User: The target is a glutamine-binding periplasmic protein from Clostridia.
Target sequence: MILFKRINLLIMAIAMGMGLTACTRTHKVTISVDNTTGQEMPAETKKYVIATNVFFAPFEFQNDAGEYVGIDIDLLEAVAQDQGFTYELRHMTFNEVLQSVAEGQVDGALAGISITEERKEFFDYSKPYFEGGIVLGTDASRRDINSYEDLAGKTVAVAVAAGTEAEAFAESIQERYGFEIVIFQEFKDVYTDVLEGNSQAFFEDYPVLGYIISQGLQFKIISDIERKSPYGFIVPKGQNPELLEMFNEGLKNLKKSGKYEEILQTYIHD
Starting nanobody, numbered sequentially along the chain: EVQLVESGGGVVQPGGSLRLSCVASRITEPPKIMAWYRQTPGNQRDWLATILLSGKTSYADSVKGRFTVSRDNAKNTVYLQMNSLRPEDTALYYCRDFLNDYWGQGTLVTVSS

Here is the predicted structure of the unmutated complex.
């Protein structure tokens, strides 16, 4: 996961250099006229093309029927309904998402995309729609670990394949709190090691752990979100400001109505 | 490709018992985390119980004390013993290999008089 994110950053930086050379503001509003009434129809009925990832649970993934579901899927649909626009959703690899937006081949993207200062050189972001980061988890049945101080003399598991950021964070506080780190190649080994009692806690991406809990693994989250990493909707730098404004306004309305929280609670549990 | 097959569903009266089975085939090692779920029409699948390779178990509050999950690793089979069944237990029951995200086809349990 983090290695995949680092590769994505490198590829996006290359793609963004190419996309920035075509930064023009020649966006035209197209007006159509209904000949039966003579009434002009606004261009906001335009169908947008929006990119997303092929797999990043709980943001976009396929259910048992093969339908795409997830936080990004439900949020985009709810925003589109609230704001009155239509769209075509295209699933692709994360690198292709970033490249397609940077090159203007799609109008925007919603794919669990971290807001970073580096990426702002190439994209315009919505307001944050999700606060990601790292959390500390334990077996839900434990009562002896309720804070970092309780990690003294304990073993904390991390996975290399998904979490150089999780490993780095664990290392940064290890001396202070007096715990040992055990490293696994894959998260499935972390989960089983903790549930079997060999390790007593683990670090994980907040949305991933929340999703795993919602699916029935008996973990609990015992920390605040560390190394916070907000996510945003993106459009090409300097382009599609109306789409970005509709996303921001839709998000605001969904938060006010409680629909936003309903979407999150479908996929993420504590 | 792993294959999970549930069986043992049927019609029982309230207060009755039923034992479901989930057989795993085409596997290279026993699944480390197996779970049972149920689904009523128009709703998402609800988690019921989890069992680890070690035999350690956990249960949803709605079935705790009435349902017991167990496994026989020599037969690559996981069981769900359902006691004191209620009409609200009527559902399609699924087993899942959690870490590899394989699901069975489901077995129907109907609790009615």
């Amino acid at each position: 996961m983090i290695l995949f994110k680092r590769i994505n950053l490198l590829i996006m930086a290359i793609a963004m250099g190419m996309g920035l050379t075509a930064c023009t503001r020649t966006h035209k509003v197209t007006i159509s006229v209904d000949n039966t009434t003579g009434q002009e129809m606004p261009a906001e009925t335009k169908k947008y093309v929006i990119a997303t990832n092929v797999f990043f649970a709980p943001f976009e993934f396929q259910n048992d029927a093969g339908e795409y579901v997830g936080i990004d899927i439900d949020l985009l649909e709810a925003v589109a309904q609230d704001q009155g626009f239509t769209y075509e959703l295209r699933h692709m690899t994360f690198n292709e998402v970033l490249q397609s937006v940077a090159e203007g081949q799609v109008d925007g993207a919603l794919a669990g995309i971290s807001i970073t200062e580096e990426r702002k050189e190439f994209f315009d972001y919505s307001k944050p729609y999700f606060e990601g980061g790292i959390v500390l988890g334990t077996d839900a049945s434990r009562r002896d670990i309720n804070s970092y101080e309780d990690l003294a003399g304990k073993t904390v598991a991390v996975a290399v394949a998904a979490g150089t950021e999780a490993e780095a964070f664990a290392e940064s506080i290890q001396e202070r709190y007096g715990f040992e780190i055990v490293i696994f190649q894959e998260f499935k080994d972390v989960y089983t090691d903790v549930l079997e009692g060999n390790s007593q806690a683990f670090f994980e991406d907040y949305p991933v752990l929340g999703y795993i809990i919602s699916q029935g693994l008996q973990f609990k989250i015992i920390s605040d979100i560390e190394r916070k990493s907000p996510y945003g909707f993106i459009v090409p730098k300097g382009q599609n400001p109306e789409l970005l404004e509709m996303f921001n306004e839709g998000l605001k309305n969904l938060k006010k109505s409680g629909k936003y929280e309903e979407i999150l609670q479908t996929y993420i549990h504590d | 490709e792993v294959q999970l097959v549930e069986s043992g569903g049927g019609v029982v009266q309230p207060g009755g018992s039923l034992r479901l089975s989930c057989v795993a085939s085409r596997i290279t090692e026993p699944p480390k985390i197996m779970a049972w779920y149920r689904q009523t029409p128009g709703n998402q699948r609800d988690w019921l119980a989890t069992i680890l390779l070690s035999g350690k178990t956990s249960y949803a509050d709605s079935v705790k004390g009435r349902f017991t999950v167990s496994r026989d690793n020599a037969k690559n089979t996981v069981y769900l013993q359902m006691n004191s069944l209620r009409p609200e237990d009527t559902a399609l029951y699924y087993c899942r290999d959690f870490l590899n995200d394989y699901w069975g086809q489901g077995t129907l349990v109907t609790v009615s008089s």

Expert: Every structure and binding effect described here is computed, not measured.

User: What happens with Leu53→Trp, Arg96→Lys and Phe98→Met in the nanobody?

Expert: Predicted binding is improved, and this variant becomes the current lead. In CDR2, Leu53 only grazes the target's Glu196, whereas Trp53 hydrogen-bonds to it through the backbone. In CDR3, Lys96 bonds to the backbone of target Gln215, a residue Arg96 also engages. Met98 keeps Phe98's contact with target Leu217 but trades Ile212 and Gln215 for Gly216.

The pose shifts too. Binder Ser54, Leu99 and Asn100 gain contacts with target Glu196, Leu217 and Lys188, respectively, while binder Ile33, Tyr37 and Arg45 each lose one. No single mutation can be credited.

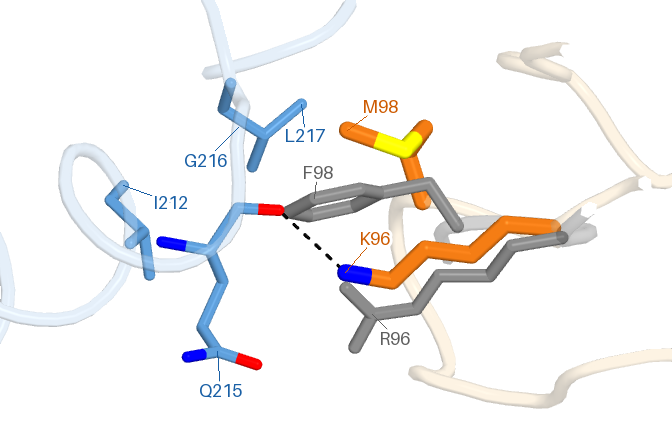
Phe98→Met and Arg96→Lys near target Ile212, Gln215, Gly216 and Leu217, with old side chains gray, new ones orange and target residues blue. Dashes in these pictures mark polar contacts in a single prediction; some don't hold up in repeat predictions, and the text doesn't count them.

User: What about Met98→Phe on the current lead?

Expert: Computed binding goes down sharply, and no reliable pose emerges. Met98 lies against the target loop at Gly216 and Leu217. Phenylalanine fits in the starting design, so the preference seems to depend on context: the shifted interface may need a flexible chain rather than a rigid ring.

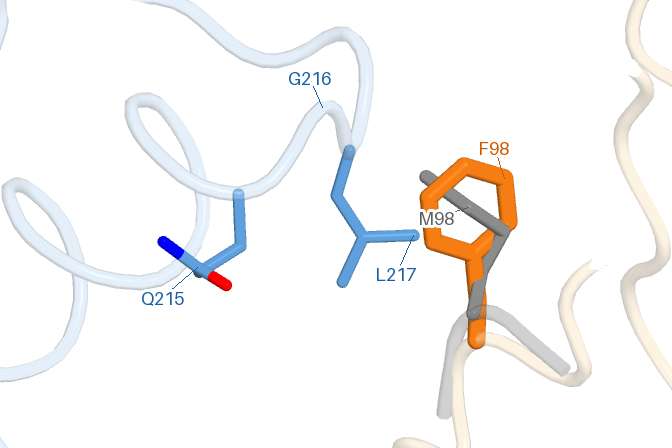
Met98→Phe, overlaid on the earlier pose, beside target Gln215, Gly216 and Leu217.

User: And Ile33→Val, Leu52→Ile and Met98→Gln together?

Expert: Predicted binding is greatly reduced, with no dependable placement. In the current lead, Ile33 of CDR1 rests on target Leu217, Leu52 of CDR2 on Leu195 and Glu196, and Met98 on the Gly216 loop. Shortening, rebranching or adding polarity could each disturb this packing, but their effects cannot be separated.

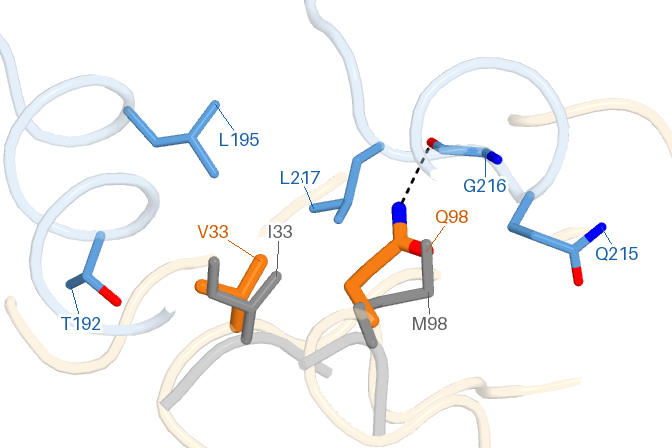
Met98→Gln and Ile33→Val with target Thr192, Leu195, Gln215, Gly216 and Leu217.

User: How does Lys56→Leu fare in CDR2?

Expert: Computed binding drops steeply, and the model cannot settle on a complex. Lys56 donates a hydrogen bond to the backbone of target Glu196. Leucine's side chain has no donor, so it probably suits this polar spot poorly.

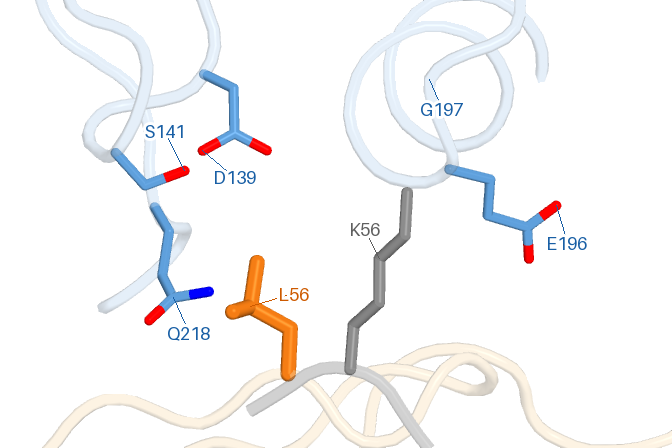
Lys56→Leu near target Asp139, Glu196, Gly197 and Gln218.

User: What does Ile33→Phe do?

Expert: Predicted binding is strongly reduced, and the pose becomes uncertain. Phenylalanine is hydrophobic like isoleucine, but its ring may be too bulky for the space against target Leu217.

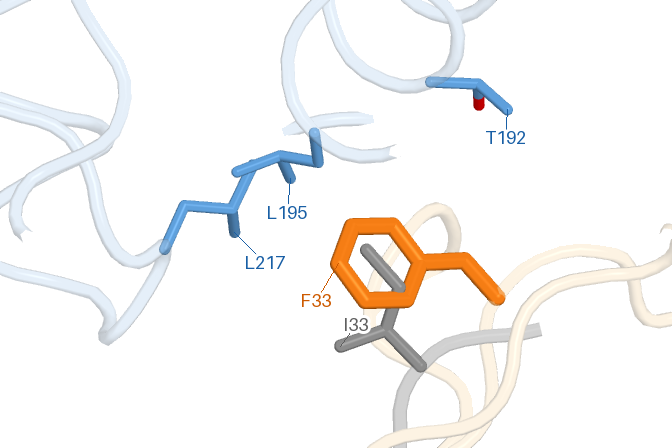
Ile33→Phe beside target Thr192, Leu195 and Leu217.

User: And Lys96→Ser?

Expert: Computed binding goes far down, leaving no trustworthy pose. Lysine's long chain carries its amine to the backbone of target Gln215. Serine can hydrogen-bond too, but it is uncharged and likely too short to reach.

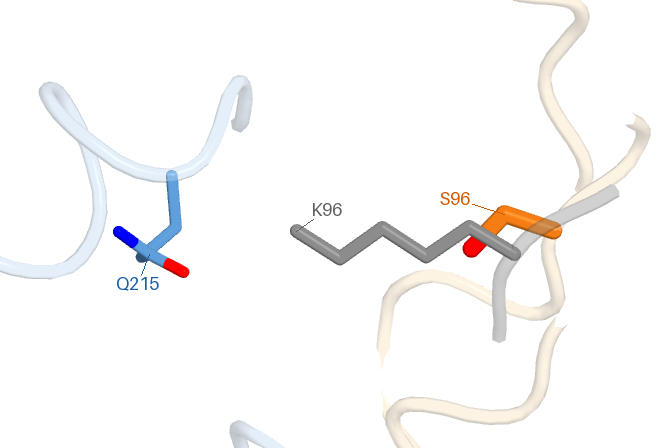
Lys96→Ser and target Gln215.

User: What comes of Asp101→Asn in CDR3?

Expert: Computed binding goes up, making this the current lead. Asp101 only brushes target Tyr211 and Gln215, and Asn101 is just as marginal against Asp64 and Gln215, so the contacts do not explain the gain. Removing a negative charge near the target's Asp64 is one possible reason.

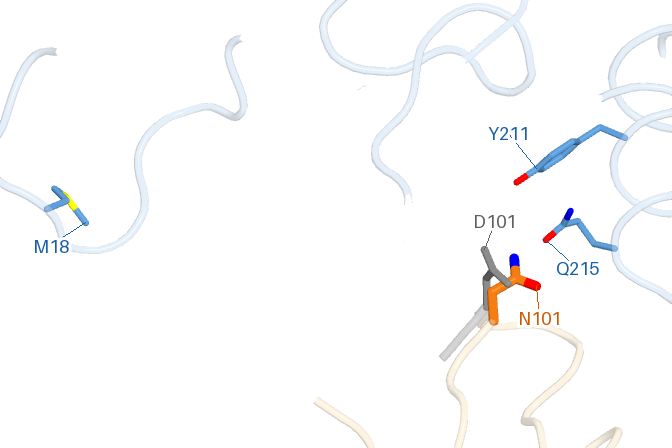
Asp101→Asn with target Met18, Tyr211 and Gln215.

User: How about Ser58→Ala in CDR2?

Expert: Predicted binding is reduced, so Ser58 stays. Its hydroxyl hydrogen-bonds to Gln218 in a target loop, while alanine makes no lasting contact. The two differ only by that hydroxyl, which suggests the bond is useful.

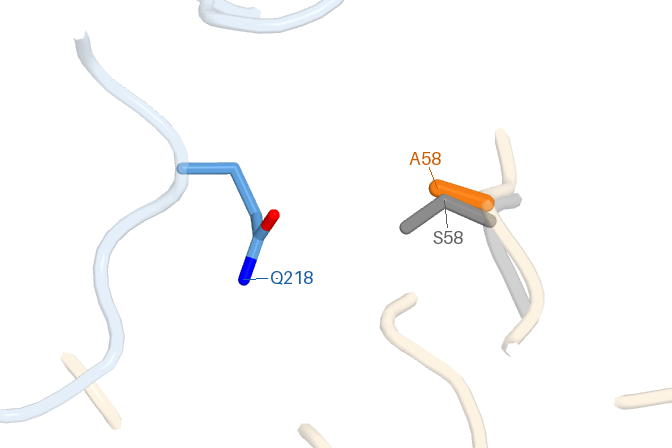
Ser58→Ala and target Gln218.

User: What is the effect of Lys96→Tyr?

Expert: There is a large fall in computed binding, and no convincing complex forms. Tyrosine has more reach than serine, yet it does not stand in for lysine at the backbone of target Gln215 either. The site seems to favor a long, flexible, positive donor.

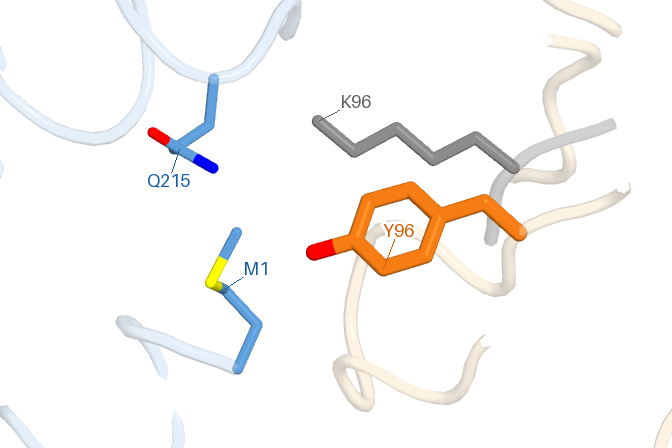
Lys96→Tyr with target Met1 and Gln215.

User: And Ile33→Thr?

Expert: Predicted binding is much reduced. Where Ile33 sits snugly on target Leu217, threonine only skims Leu195 and Leu217. It keeps the branching but is smaller and more polar. Together with the phenylalanine result, this suggests that both size and hydrophobicity matter.

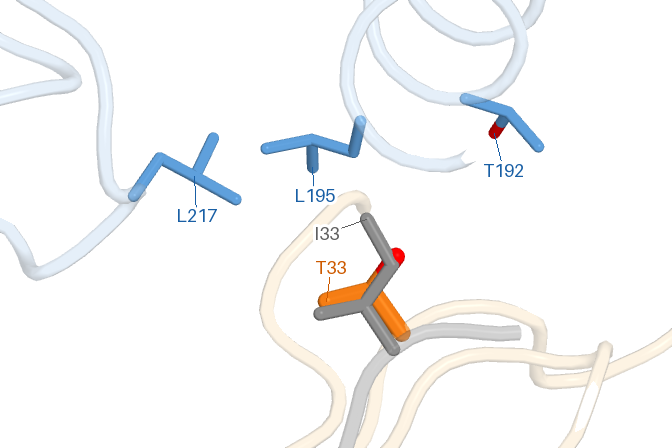
Ile33→Thr beside target Thr192, Leu195 and Leu217.

User: What about Leu52→Lys, Ser54→Lys and Asn101→Gly?

Expert: Computed binding goes down heavily, with no credible pose. In the current lead, Leu52 covers target Leu195 and Glu196, Ser54 bonds to Glu196 through both backbone and side chain, and Asn101 is peripheral. Lysines might seem a match for that glutamate, but they could disrupt the close fit, and glycine may loosen CDR3. The cause is not isolated.

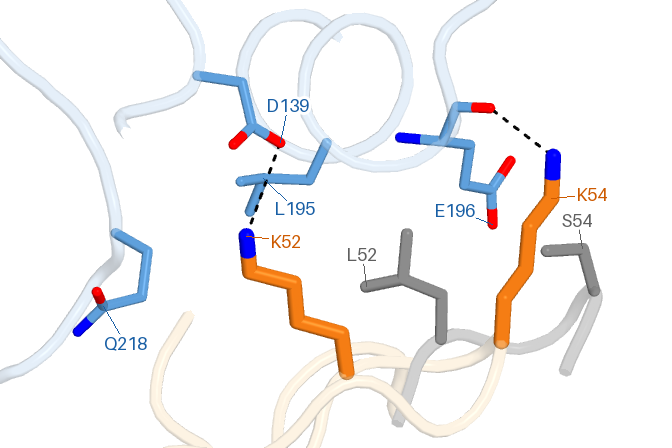
Leu52→Lys and Ser54→Lys near target Asp139, Leu195, Glu196 and Gln218.

User: How does Leu52→Asn do?

Expert: Predicted binding is reduced by a wide margin, despite new contacts. Asn52 still touches target Glu196 and swaps leucine's packing on Leu195 for a hydrogen bond to its backbone. Binder Ile33 also picks up target Leu195, and binder Trp103 bonds to target Asp64. Apparently these do not repay the lost nonpolar cover on the helix.

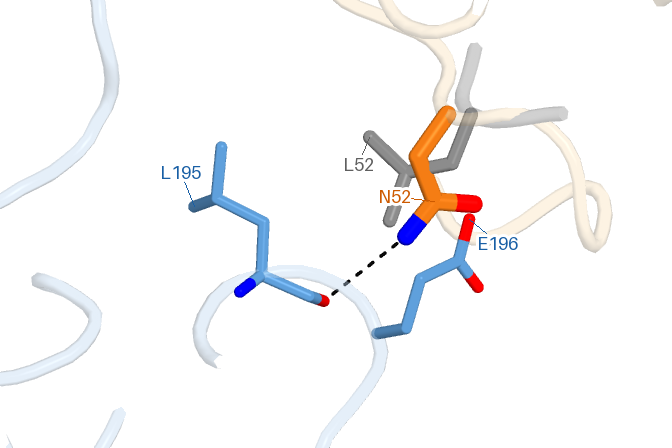
Leu52→Asn with target Leu195 and Glu196.

User: And Leu52→Phe, Met98→Leu and Leu99→Lys?

Expert: Computed binding falls a long way, and the nanobody cannot be placed with confidence. Besides altering the packing at 52 and 98, this variant puts a positive charge where CDR3's Leu99 nestles against target Lys188, Tyr191 and Leu217. Repulsion or poor shape could be responsible, but no one mutation can be blamed.

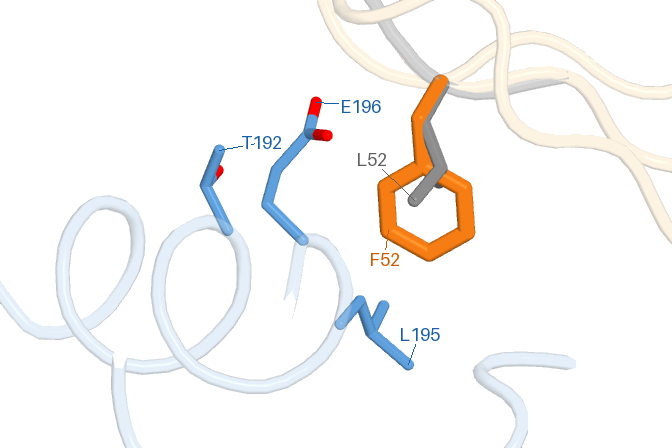
Leu52→Phe, overlaid on the earlier pose, beside target Thr192, Leu195 and Glu196.

User: What happens with Ile33→Leu, Ser58→Tyr and Leu99→Val?

Expert: Predicted binding is severely reduced, and the pose is unresolved. Binder Ile33 and Leu99 both touch target Leu217, so even conservative swaps reshape that patch twice. Tyrosine also puts a large ring where Ser58 bonds to target Gln218. Any of these could contribute.

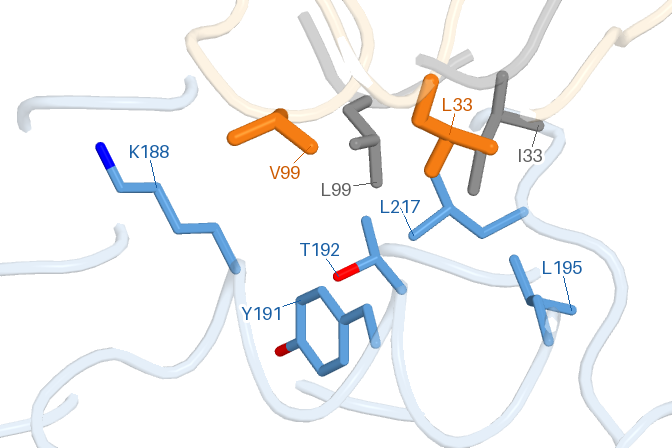
Leu99→Val and Ile33→Leu with target Lys188, Tyr191, Thr192, Leu195 and Leu217.

User: What does Leu99→Glu give?

Expert: Computed binding goes down markedly, without a reliable complex. Glutamate could in principle pair with target Lys188, but Leu99 also lies against Tyr191 and Leu217. That surface, including lysine's hydrocarbon stem, probably favors a nonpolar partner over a charge.

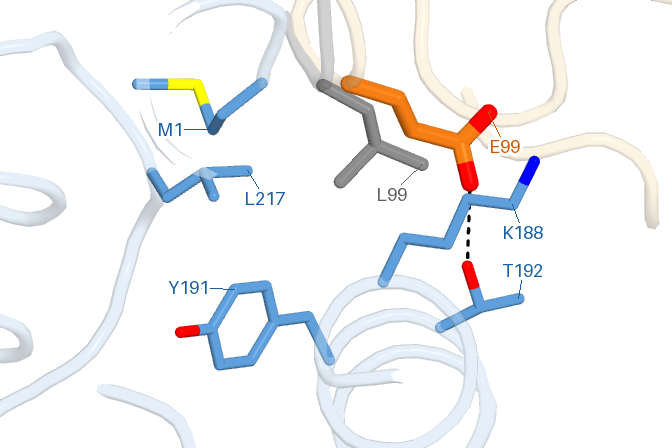
Leu99→Glu near target Lys188, Tyr191, Thr192 and Leu217.

User: And Ser58→Arg?

Expert: Predicted binding is improved, and the variant takes over as the current lead. Like serine, arginine hydrogen-bonds to target Gln218, and it also reaches Asp139 on a target strand to form a salt bridge. That added pairing plausibly explains the gain. Elsewhere, binder Lys32 now leans on target Thr192, while binder Lys56 loses a hydrogen bond to the backbone of target Leu195.

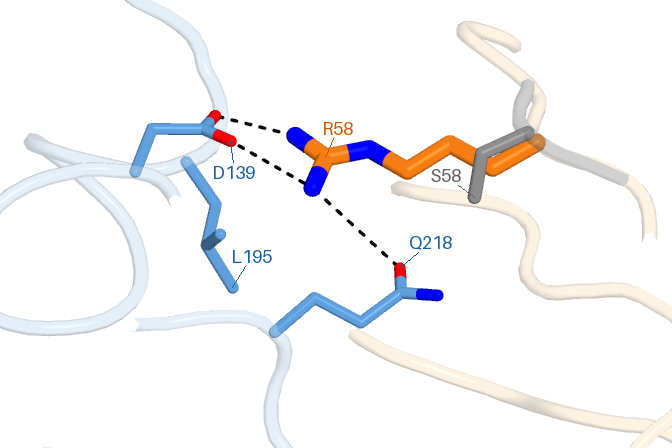
Ser58→Arg with target Asp139, Leu195 and Gln218.

User: Which design is best overall?

Expert: The one carrying Leu53→Trp, Ser58→Arg, Arg96→Lys, Phe98→Met and Asp101→Asn. Its predicted binding is greatly improved over the start, and its interface is modelled with confidence.

Final sequence: EVQLVESGGGVVQPGGSLRLSCVASRITEPPKIMAWYRQTPGNQRDWLATILWSGKTRYADSVKGRFTVSRDNAKNTVYLQMNSLRPEDTALYYCKDMLNNYWGQGTLVTVSS

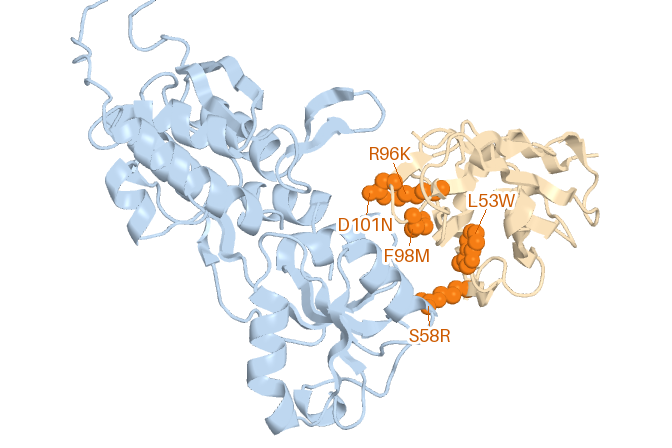
The final complex, with the target pale blue, the binder pale orange and side chains that differ from the start as orange spheres.

User: What does this target want from a binder?

Expert: The predictions favor closely fitted nonpolar side chains on the target's helix from Lys188 to Glu196 and its loop around Leu217. Binder Ile33, Met98 and Leu99 converge on that leucine, Leu99 also meets target Lys188 and Tyr191, and binder Leu52 covers target Leu195 and Glu196.

Around this core, they favor well-placed hydrogen bonds and complementary charges: binder Lys96 at the backbone of target Gln215, Arg58 at target Asp139 and Gln218, and the Trp53 backbone and Ser54 at target Glu196. Binder Glu29 and Asn100 also engage target Lys188, though neither is varied. Neutral asparagine is preferred to aspartate at binder position 101.

In the binder, the predictions argue against phenylalanine at 33 or 98, polar or charged replacements at 33, 52 or 99, and serine or tyrosine at 96. They also disfavor side chains unable to hydrogen-bond at 56 or 58, although Lys56 has no steady contact in the final complex.